# Shaping a minibinder against a Syntrophoarchaeum methyltransferase

The target is a methyltransferase from Syntrophoarchaeum, or possibly one domain of it: MFALDIGCGENPEPALRLAGQGYIVAAVENNPHVLREYRRRLLDGGGRDDASRITPIIADARFLPFKDSSFDLIISYYAFDWISILGDAEDLELASREITRSLKEGCTLIAHEYWDQGRVSREKLLRSAGLAVEVVEDDEIILIARKVGEVGDRMELSRGRKENELIHIYRR

The starting design is a 75-residue minibinder: DSKTLKEIKKGKISLEAFLENVFKILEKAGMDDLAELYEEVKDIKDYKEVQKVIKKNLGKVSEESREFLKFQFDL

Predicted structure:
Amino acid sequence: MFALDIGCGENPEPALRLAGQGYIVAAVENNPHVLREYRRRLLDGGGRDDASRITPIIADARFLPFKDSSFDLIISYYAFDWISILGDAEDLELASREITRSLKEGCTLIAHEYWDQGRVSREKLLRSAGLAVEVVEDDEIILIARKVGEVGDRMELSRGRKENELIHIYRR
Amino acid sequence: DSKTLKEIKKGKISLEAFLENVFKILEKAGMDDLAELYEEVKDIKDYKEVQKVIKKNLGKVSEESREFLKFQFDL
């Protein structure tokens, strides 16, 4: 199973947890200096074979290099917040389309956001890109977005035990 | 010195697994021109020798593939 950690920054822990679950992980960051620090920290975990399942990739989330339907899971920790700070609504739309394109049908994006401060609704962006979205509020906003066929299926996402575990990967 | 090399020498990261997983991700990134290169390196047991073979073959792959390979293998 393949996963994408989009906008991974310097923190390899989310990807390491996915690798520990058997995912082969692409970790994407646009800033090469940030991603070199990511790789350094990844290898500082010292002898964890999980690190061999994680491939850091310098890439722009608006123009992902991956083929259509490449990933069984996409995780995002504040990537939309960073795009909103550094860019504009078009940049967010491009990233949302690239996430949806690279995600396999029936598979899930889990996005943690600080909150929507009235700029551009992430929920609306993801729905307009073709995802069925559930919003879970906790200490932060968590968007659970599933790629449901090309016909806009408006069924609510069913949350199973596996998905609940994925929602909480980062909080530990 | 490459930190990847140090971790492989310590036996903490399997070179075979590292190569397989890196090339699987690069294939998803549309680098279909890397299959022959993977076959050349997949059985090599020395990371520095892997680096040499990849460096020797950078001229035979696309510019996009070269940039990803340079980052992945510290070239």
């Amino acid at each position: 199973m393949f996963a994408l950690d989009i906008g991974c920054g310097e923190n390899p822990e989310p990807a390491l947890r996915l690798a520990g679950q058997g995912y082969i992980v692409a970790a994407v960051e646009n800033n090469p200096h940030v991603l070199r620090e990511y790789r350094r920290r990844l290898l500082d975990g010292g002898g964890r074979d999980d690190a061999s399942r994680i491939t850091p990739i310098i890439a722009d989330a608006r123009f992902l290099p991956f083929k259509d339907s490449s990933f069984d899971l996409i995780i995002s920790y504040y990537a939309f917040d960073w795009i909103s700070i550094l860019g504009d609504a078009e940049d967010l739309e491009l990233a949302s389309r690239e996430i949806t394109r690279s995600l396999k049908e029936g598979c899930t994006l889990i996005a943690h956001e600080y909150w929507d401060q009235g700029r551009v609704s992430r929920e609306k962006l993801l729905r307009s890109a073709g995802l069925a979205v559930e919003v879970v509020e906790d200490d932060e906003i968590i968007l659970i977005a599933r790629k449901v066929g090309e016909v806009g299926d408006r069924m609510e996402l069913s949350r199973g035990r596996k998905e609940n575990e994925l929602i909480h990967i980062y909080r530990r | 010195d490459s930190k990847t090399l140090k971790e492989i020498k310590k036996g903490k990261i399997s070179l075979e697994a590292f190569l397989e997983n890196v090339f699987k991700i690069l294939e998803k990134a549309g680098m279909d021109d890397l299959a022959e290169l993977y076959e050349e390196v997949k059985d090599i047991k020395d990371y520095k020798e892997v680096q040499k073979v990849i460096k020797k073959n950078l001229g035979k792959v696309s510019e996009e593939s070269r940039e990803f390979l340079k980052f992945q293998f510290d070239l």

The target's site spans a hydrophobic strand surface (F2, I24, A26, I57), a loop (P65, F66, K67) and a helix bearing L35, R39 and L43. Binder helix 2 lies across the strands and loop, while helices 1 and 5 meet the target helix.

All structures and binding effects here are computed, not measured, and may be mistaken. Each variant mutates the template, the best binder so far.

## K24V, A29P and Q72R

What do K24V, A29P and Q72R do to the starting design?

Predicted affinity is far lower, and the model cannot place the variant reliably. In the template, binder K24 touches target F2, binder A29 meets target P65 and F66, and binder Q72 hydrogen-bonds to the target's P56 backbone. Proline may distort helix 2, though its effect is not isolated.

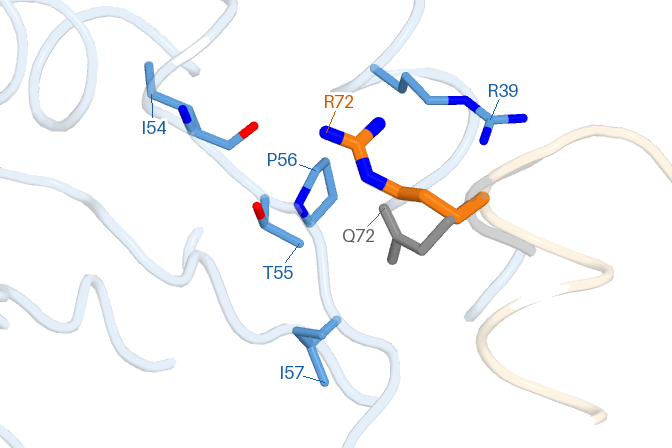
Q72R, overlaid on the earlier pose near target R39 and P56, with the old side chain gray, the new orange and target residues blue. Only one of the repeated predictions is pictured each time, with dashes for its possible hydrogen bonds; the text goes by what most predictions agree on, which may be fewer bonds.

## V22T and A29M

How do V22T and A29M fare in helix 2?

They are computed to be favorable, and this variant becomes the template. Binder M29 keeps alanine's contacts with target P65 and F66 and also reaches I57, plausibly covering more hydrophobic surface. Binder T22, like valine, only grazes target T55, and binder Q72 loses its hydrogen bond. Either mutation could contribute.

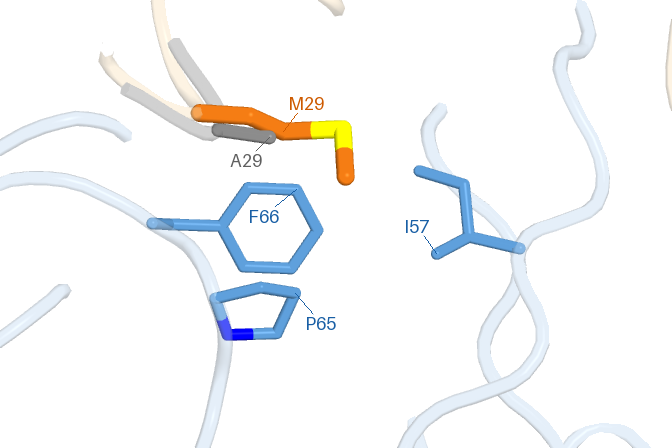
A29M beside target I57, P65 and F66.

## E7D, N21V and K28E

What follows from E7D, N21V and K28E?

The variant is far less likely to bind, by the model, and has no dependable pose. Valine cannot reproduce binder N21's side-chain hydrogen bond to the target's S52 backbone. Glutamate puts negative charge where binder K28 lies against target F2 and S70. Either may matter more than shortening binder E7, which only brushes target L43.

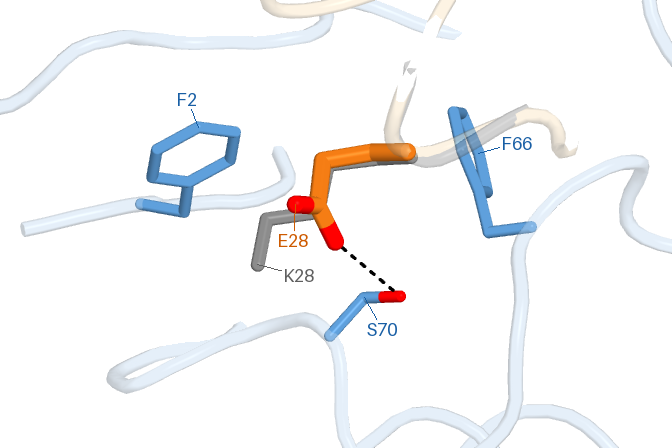
K28E near target F2, F66 and S70.

## K3M, E27M and K28E

What if K28E comes with K3M and E27M instead?

Predicted affinity is again much lower. Binder M3 retains target L43 but loses lysine's contact with R40 and salt bridge to D44. The binder's M27 backbone bonds to target K67. Binder E28 bonds to target K67 and S70 but leaves F2, suggesting that glutamate poorly replaces lysine's long hydrocarbon stem.

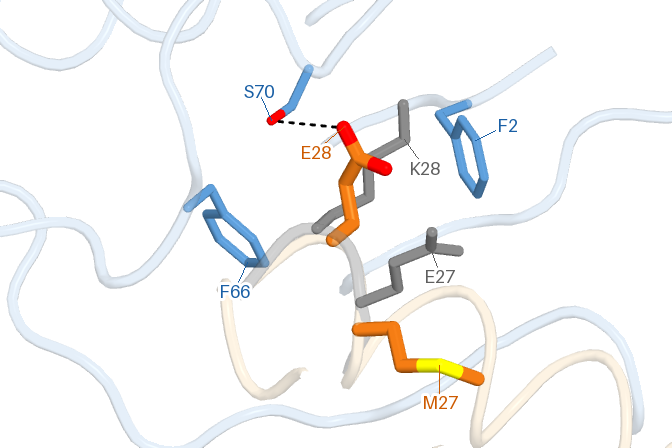
K28E and E27M with target F2, F66 and S70.

## S2G and D74G

Do S2G and D74G, near the binder's ends, matter?

The pair is computed to be unfavorable. Binder position 2 has no lasting target contact in either form, whereas G74 gives up aspartate's salt bridge to target R39. That lost charge pair is the likelier cause.

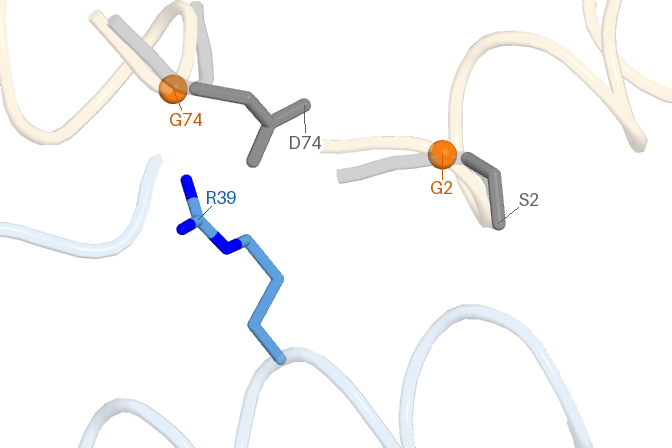
D74G and S2G, with target R39.

## N21R and K28Y

How does helix 2 take N21R and K28Y?

Predicted affinity falls steeply, with no trustworthy pose to inspect. Arginine may be too long to reproduce binder N21's fit and hydrogen bond among target I24, S52 and R53. A rigid tyrosine may also fit poorly beside target F2, and the effects cannot be separated.

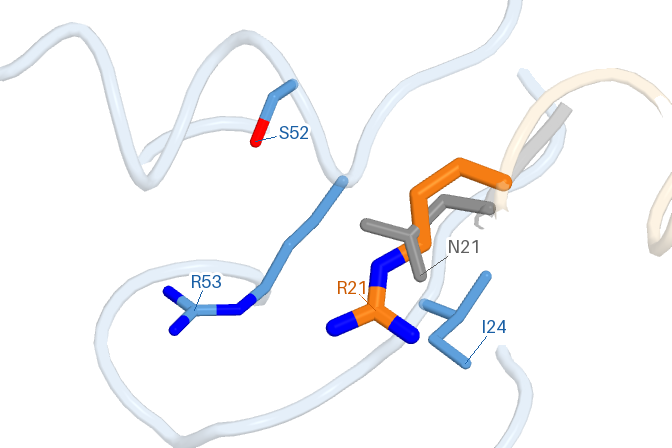
N21R among target I24, S52 and R53.

## F71I and D74S

What happens with F71I and D74S?

By the model, binding is less likely. Binder F71 contacts target L35, R36, P56 and I58, and its backbone bonds to R39; isoleucine keeps only I58. Binder S74 also loses the salt bridge to target R39. Both losses plausibly loosen this end of the binder, despite new contacts elsewhere.

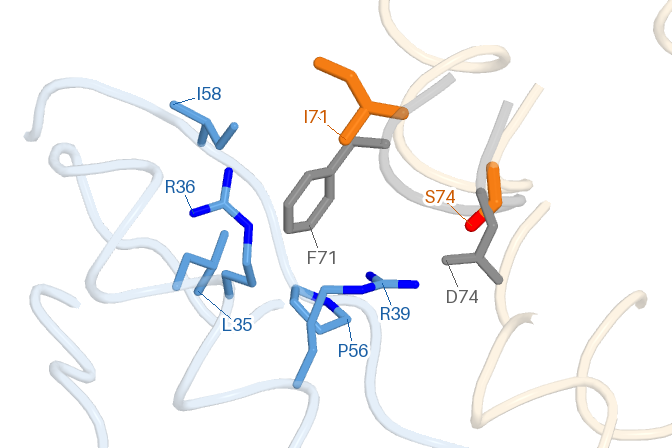
F71I and D74S with target L35, R36, R39, P56 and I58.

## K3L and T4I

What do K3L and T4I change in helix 1?

Predicted affinity is about the same, so the template stays. Binder residue 3 leaves target R40, L43 and D44 for I24, while binder I4 settles on target T55 and I57. New hydrophobic contacts may offset the lost salt bridge.

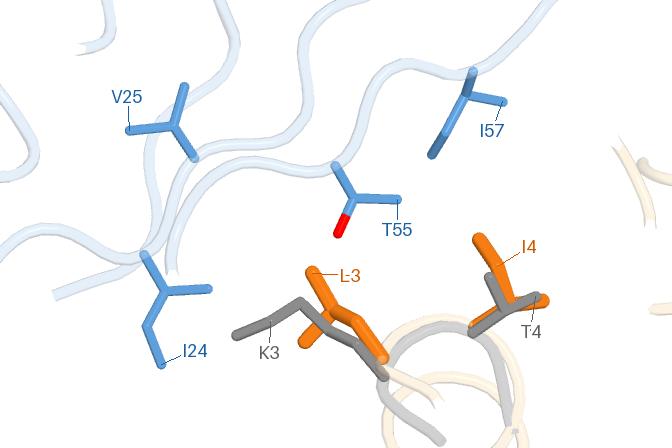
K3L and T4I near target I24, T55 and I57, with the old binder overlaid on the new pose.

## M29A, K48E and F71L

How do M29A, K48E and F71L compare with the template?

They are computed to be roughly neutral and are not kept. Binder A29 loses target I57, and binder position 48 stays off the interface. Binder L71 still reaches target L35, P56 and I58, so leucine seems a workable substitute for the ring. New hydrogen bonds from binder T4 and K12 may mask a cost.

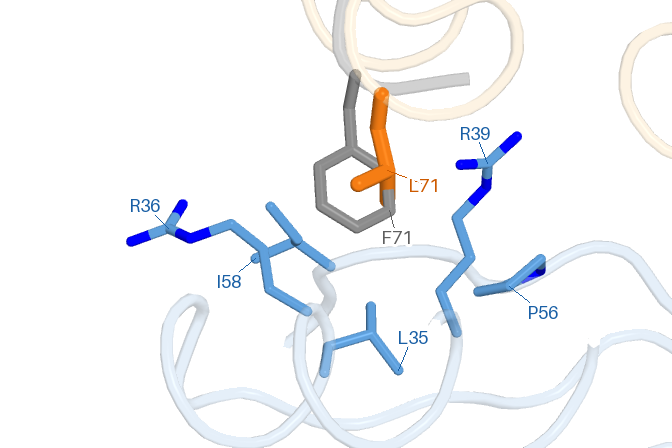
F71L beside target L35, R39, P56 and I58.

## E7N, F18M and N21G

What does the model make of E7N, F18M and N21G?

It finds this variant less likely to bind. With no side chain, binder G21 loses asparagine's hydrogen bond to target S52 and its close fit against I24 and R53. Binder N7 gains a bond to the target's L43 backbone, and binder M18 rests more fully on target S52. The loss at position 21 probably outweighs these gains, and glycine may also destabilize helix 2.

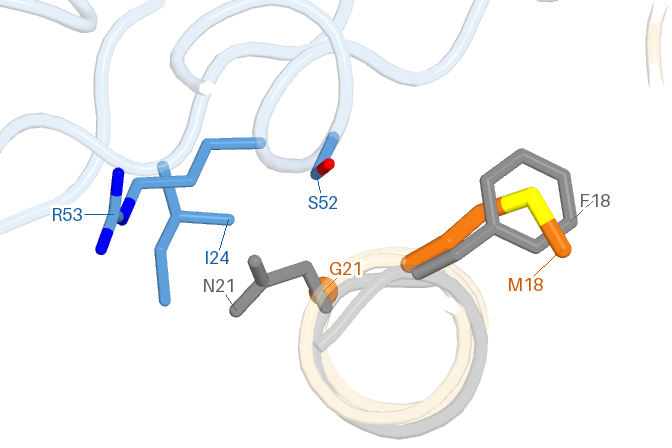
N21G and F18M near target I24, S52 and R53.

## M29F and E64K

What comes of M29F with E64K?

The modelled likelihood of binding hardly moves, and the template stands. Binder F29 covers the same target residues as methionine, I57, P65 and F66, while binder K64 makes closer contact with target P65. The patch appears to accept a ring without rewarding it.

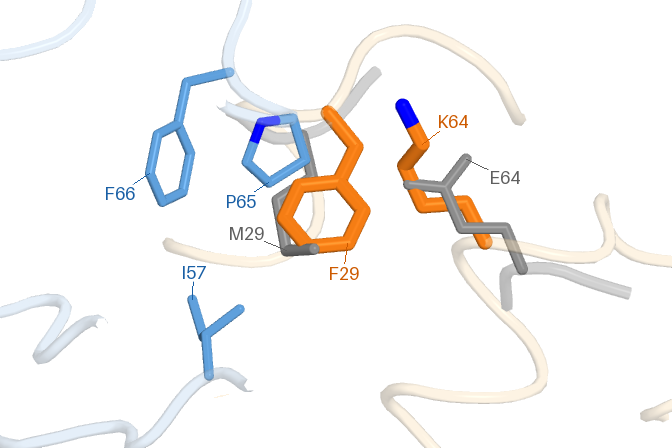
M29F and E64K with target I57, P65 and F66.

## K12V and E64I

What is the effect of removing charges through K12V and E64I?

Predicted affinity is essentially unchanged, and neither is retained. Binder V12 touches target G47 as lysine does. Binder I64 meets target E163, L166 and I167, and binder E63 gains a salt bridge to target R171. These added contacts do not explain the flat result.

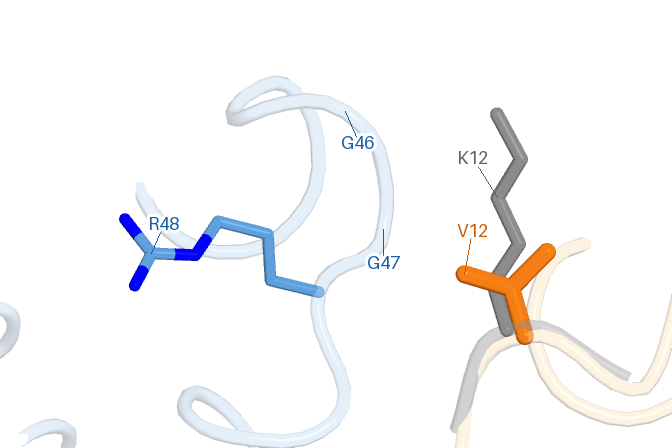
K12V near target G46, G47 and R48, with the old binder superposed on the new pose.

## I13V and Q72E

Where do I13V and Q72E lead?

They lead to lower predicted affinity. Binder V13 trades faint contacts with target L43, R48, A51 and S52 for packing against G47. Binder E72 bonds to target R39 through its backbone but forms no salt bridge. The contacts offer no clear cause for the decline.

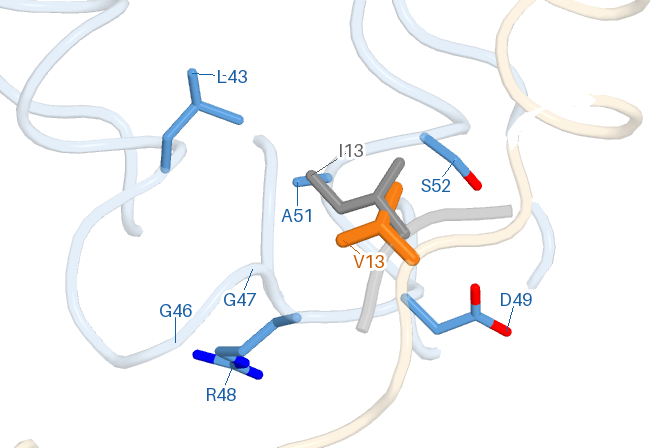
I13V with target L43, G47, A51 and S52.

## K3L, A17N and F18Y

How does K3L behave alongside A17N and F18Y?

This variant is more likely to bind, by the model, and becomes the template. Binder positions 17 and 18, previously marginal, now make hydrogen bonds: N17 to target D49 and Y18 to target R39. Binder L3 stays on target R40 and L43 without the D44 salt bridge. Target R39 also gains a bond from binder T4 and loses one to binder F71. The new polar links may drive the gain, though no mutation is tested alone.

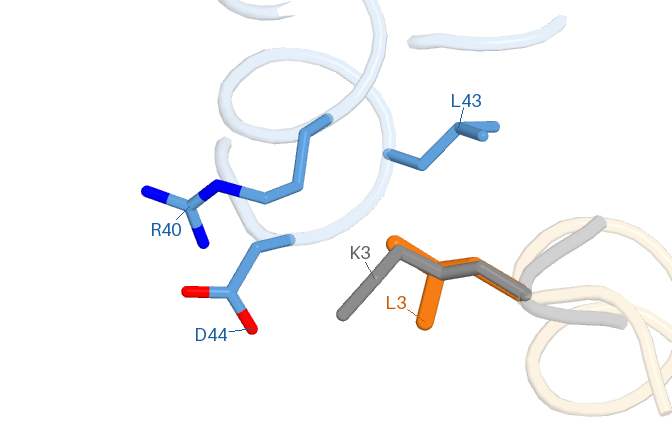
K3L beside target R40, L43 and D44.

## L3I, S14K and N17R

What do L3I, S14K and N17R do to this template?

They are computed to be strongly unfavorable. Binder I3 touches target R40 and L43 as leucine does, and binder K14, in the loop before helix 2, keeps its backbone bond to target D49. Binder R17 turns asparagine's hydrogen bond to target D49 into a salt bridge, but also lies close to the positive target R53. That repulsion may contribute, as may the contacts lost by binder K12, I13 and E27.

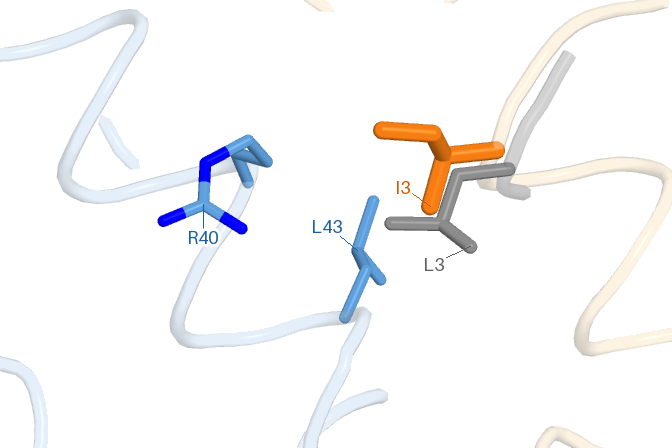
L3I next to target R40 and L43.

## E7Q, L26Y and K28I

How does the interface respond to E7Q, L26Y and K28I?

Predicted affinity is higher, and all three mutations enter the template. Binder I28 keeps lysine's packing against target F2 and S70 and its backbone bond to K67. It gives up a hydrogen bond to target S70 but reaches F66 and F71, an aromatic cluster that plausibly suits a branched hydrophobic side chain. Binder Q7 adds a bond to the target's L43 backbone, while binder Y26 only skims target T55 and I57. Position 28 looks the likeliest contributor, but the credit may be shared.

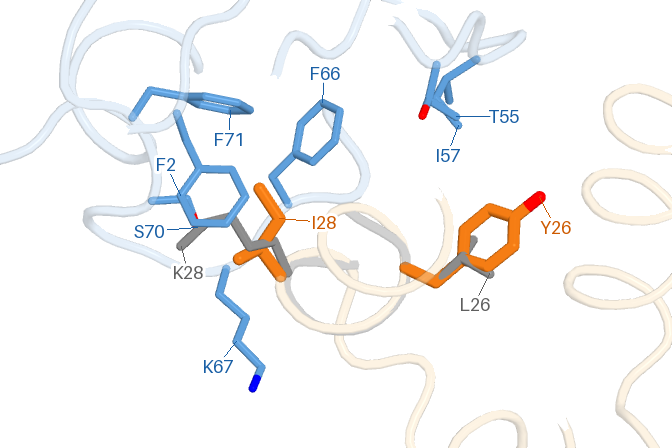
K28I and L26Y with target F2, T55, I57, F66, K67, S70 and F71.

## S14L, K24T and G30Q

What results from S14L, K24T and G30Q?

The model finds binding about equally likely, so the template is unchanged. Binder L14 keeps the backbone bond to target D49 and now packs against it, and binder Q30 leans on target K67, which glycine hardly reaches. The shorter binder T24 retains target F2 but loses I24. These small gains and losses may cancel.

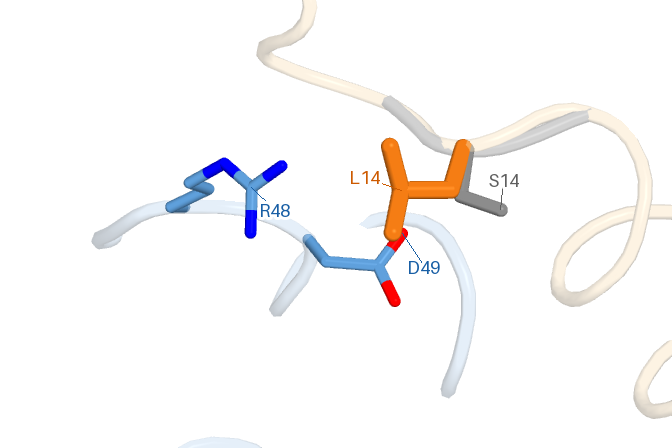
S14L near target R48 and D49.

## The final design

The best design carries K3L, E7Q, A17N, F18Y, V22T, L26Y, K28I and A29M. Its predicted affinity is far higher than that of the starting design, and the model is confident of its interface.

Its sequence is: DSLTLKQIKKGKISLENYLENTFKIYEIMGMDDLAELYEEVKDIKDYKEVQKVIKKNLGKVSEESREFLKFQFDL

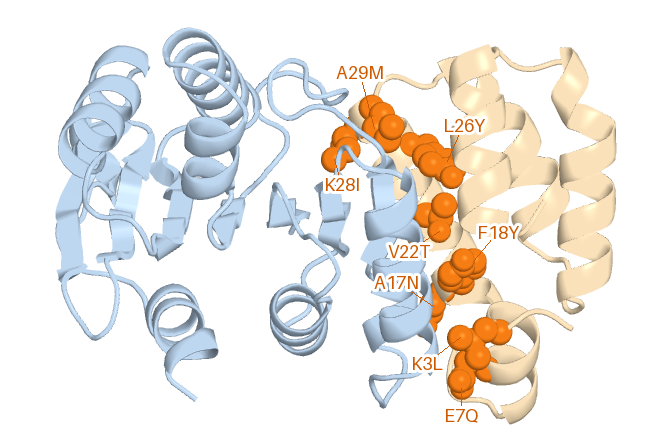
The whole final complex, with the target pale blue, the binder pale orange and side chains that differ from the start as orange spheres.

What does this target want from a binder?

The predictions favor a hydrophobic face on binder helix 2. Binder I25 covers the target's strands, I28 meets target F2, F66 and F71, and methionine or phenylalanine at position 29 spans target I57, P65 and F66. On helix 5, phenylalanine or leucine at binder position 71 fits against target L35, P56 and I58.

Around this core, they favor polar partners: binder N21 for the target's S52 backbone, uncharged N17 for target D49, Q7 for the target's L43 backbone, and Y18 and an acidic D74 for target R39. Binder positions 12 and 64 seem more forgiving.

They argue against replacing binder N21 or D74, and against proline at 29, glutamate or tyrosine at 28, isoleucine at 71 and arginine at 17. Each of these changes comes with other mutations, so its individual cost remains an inference.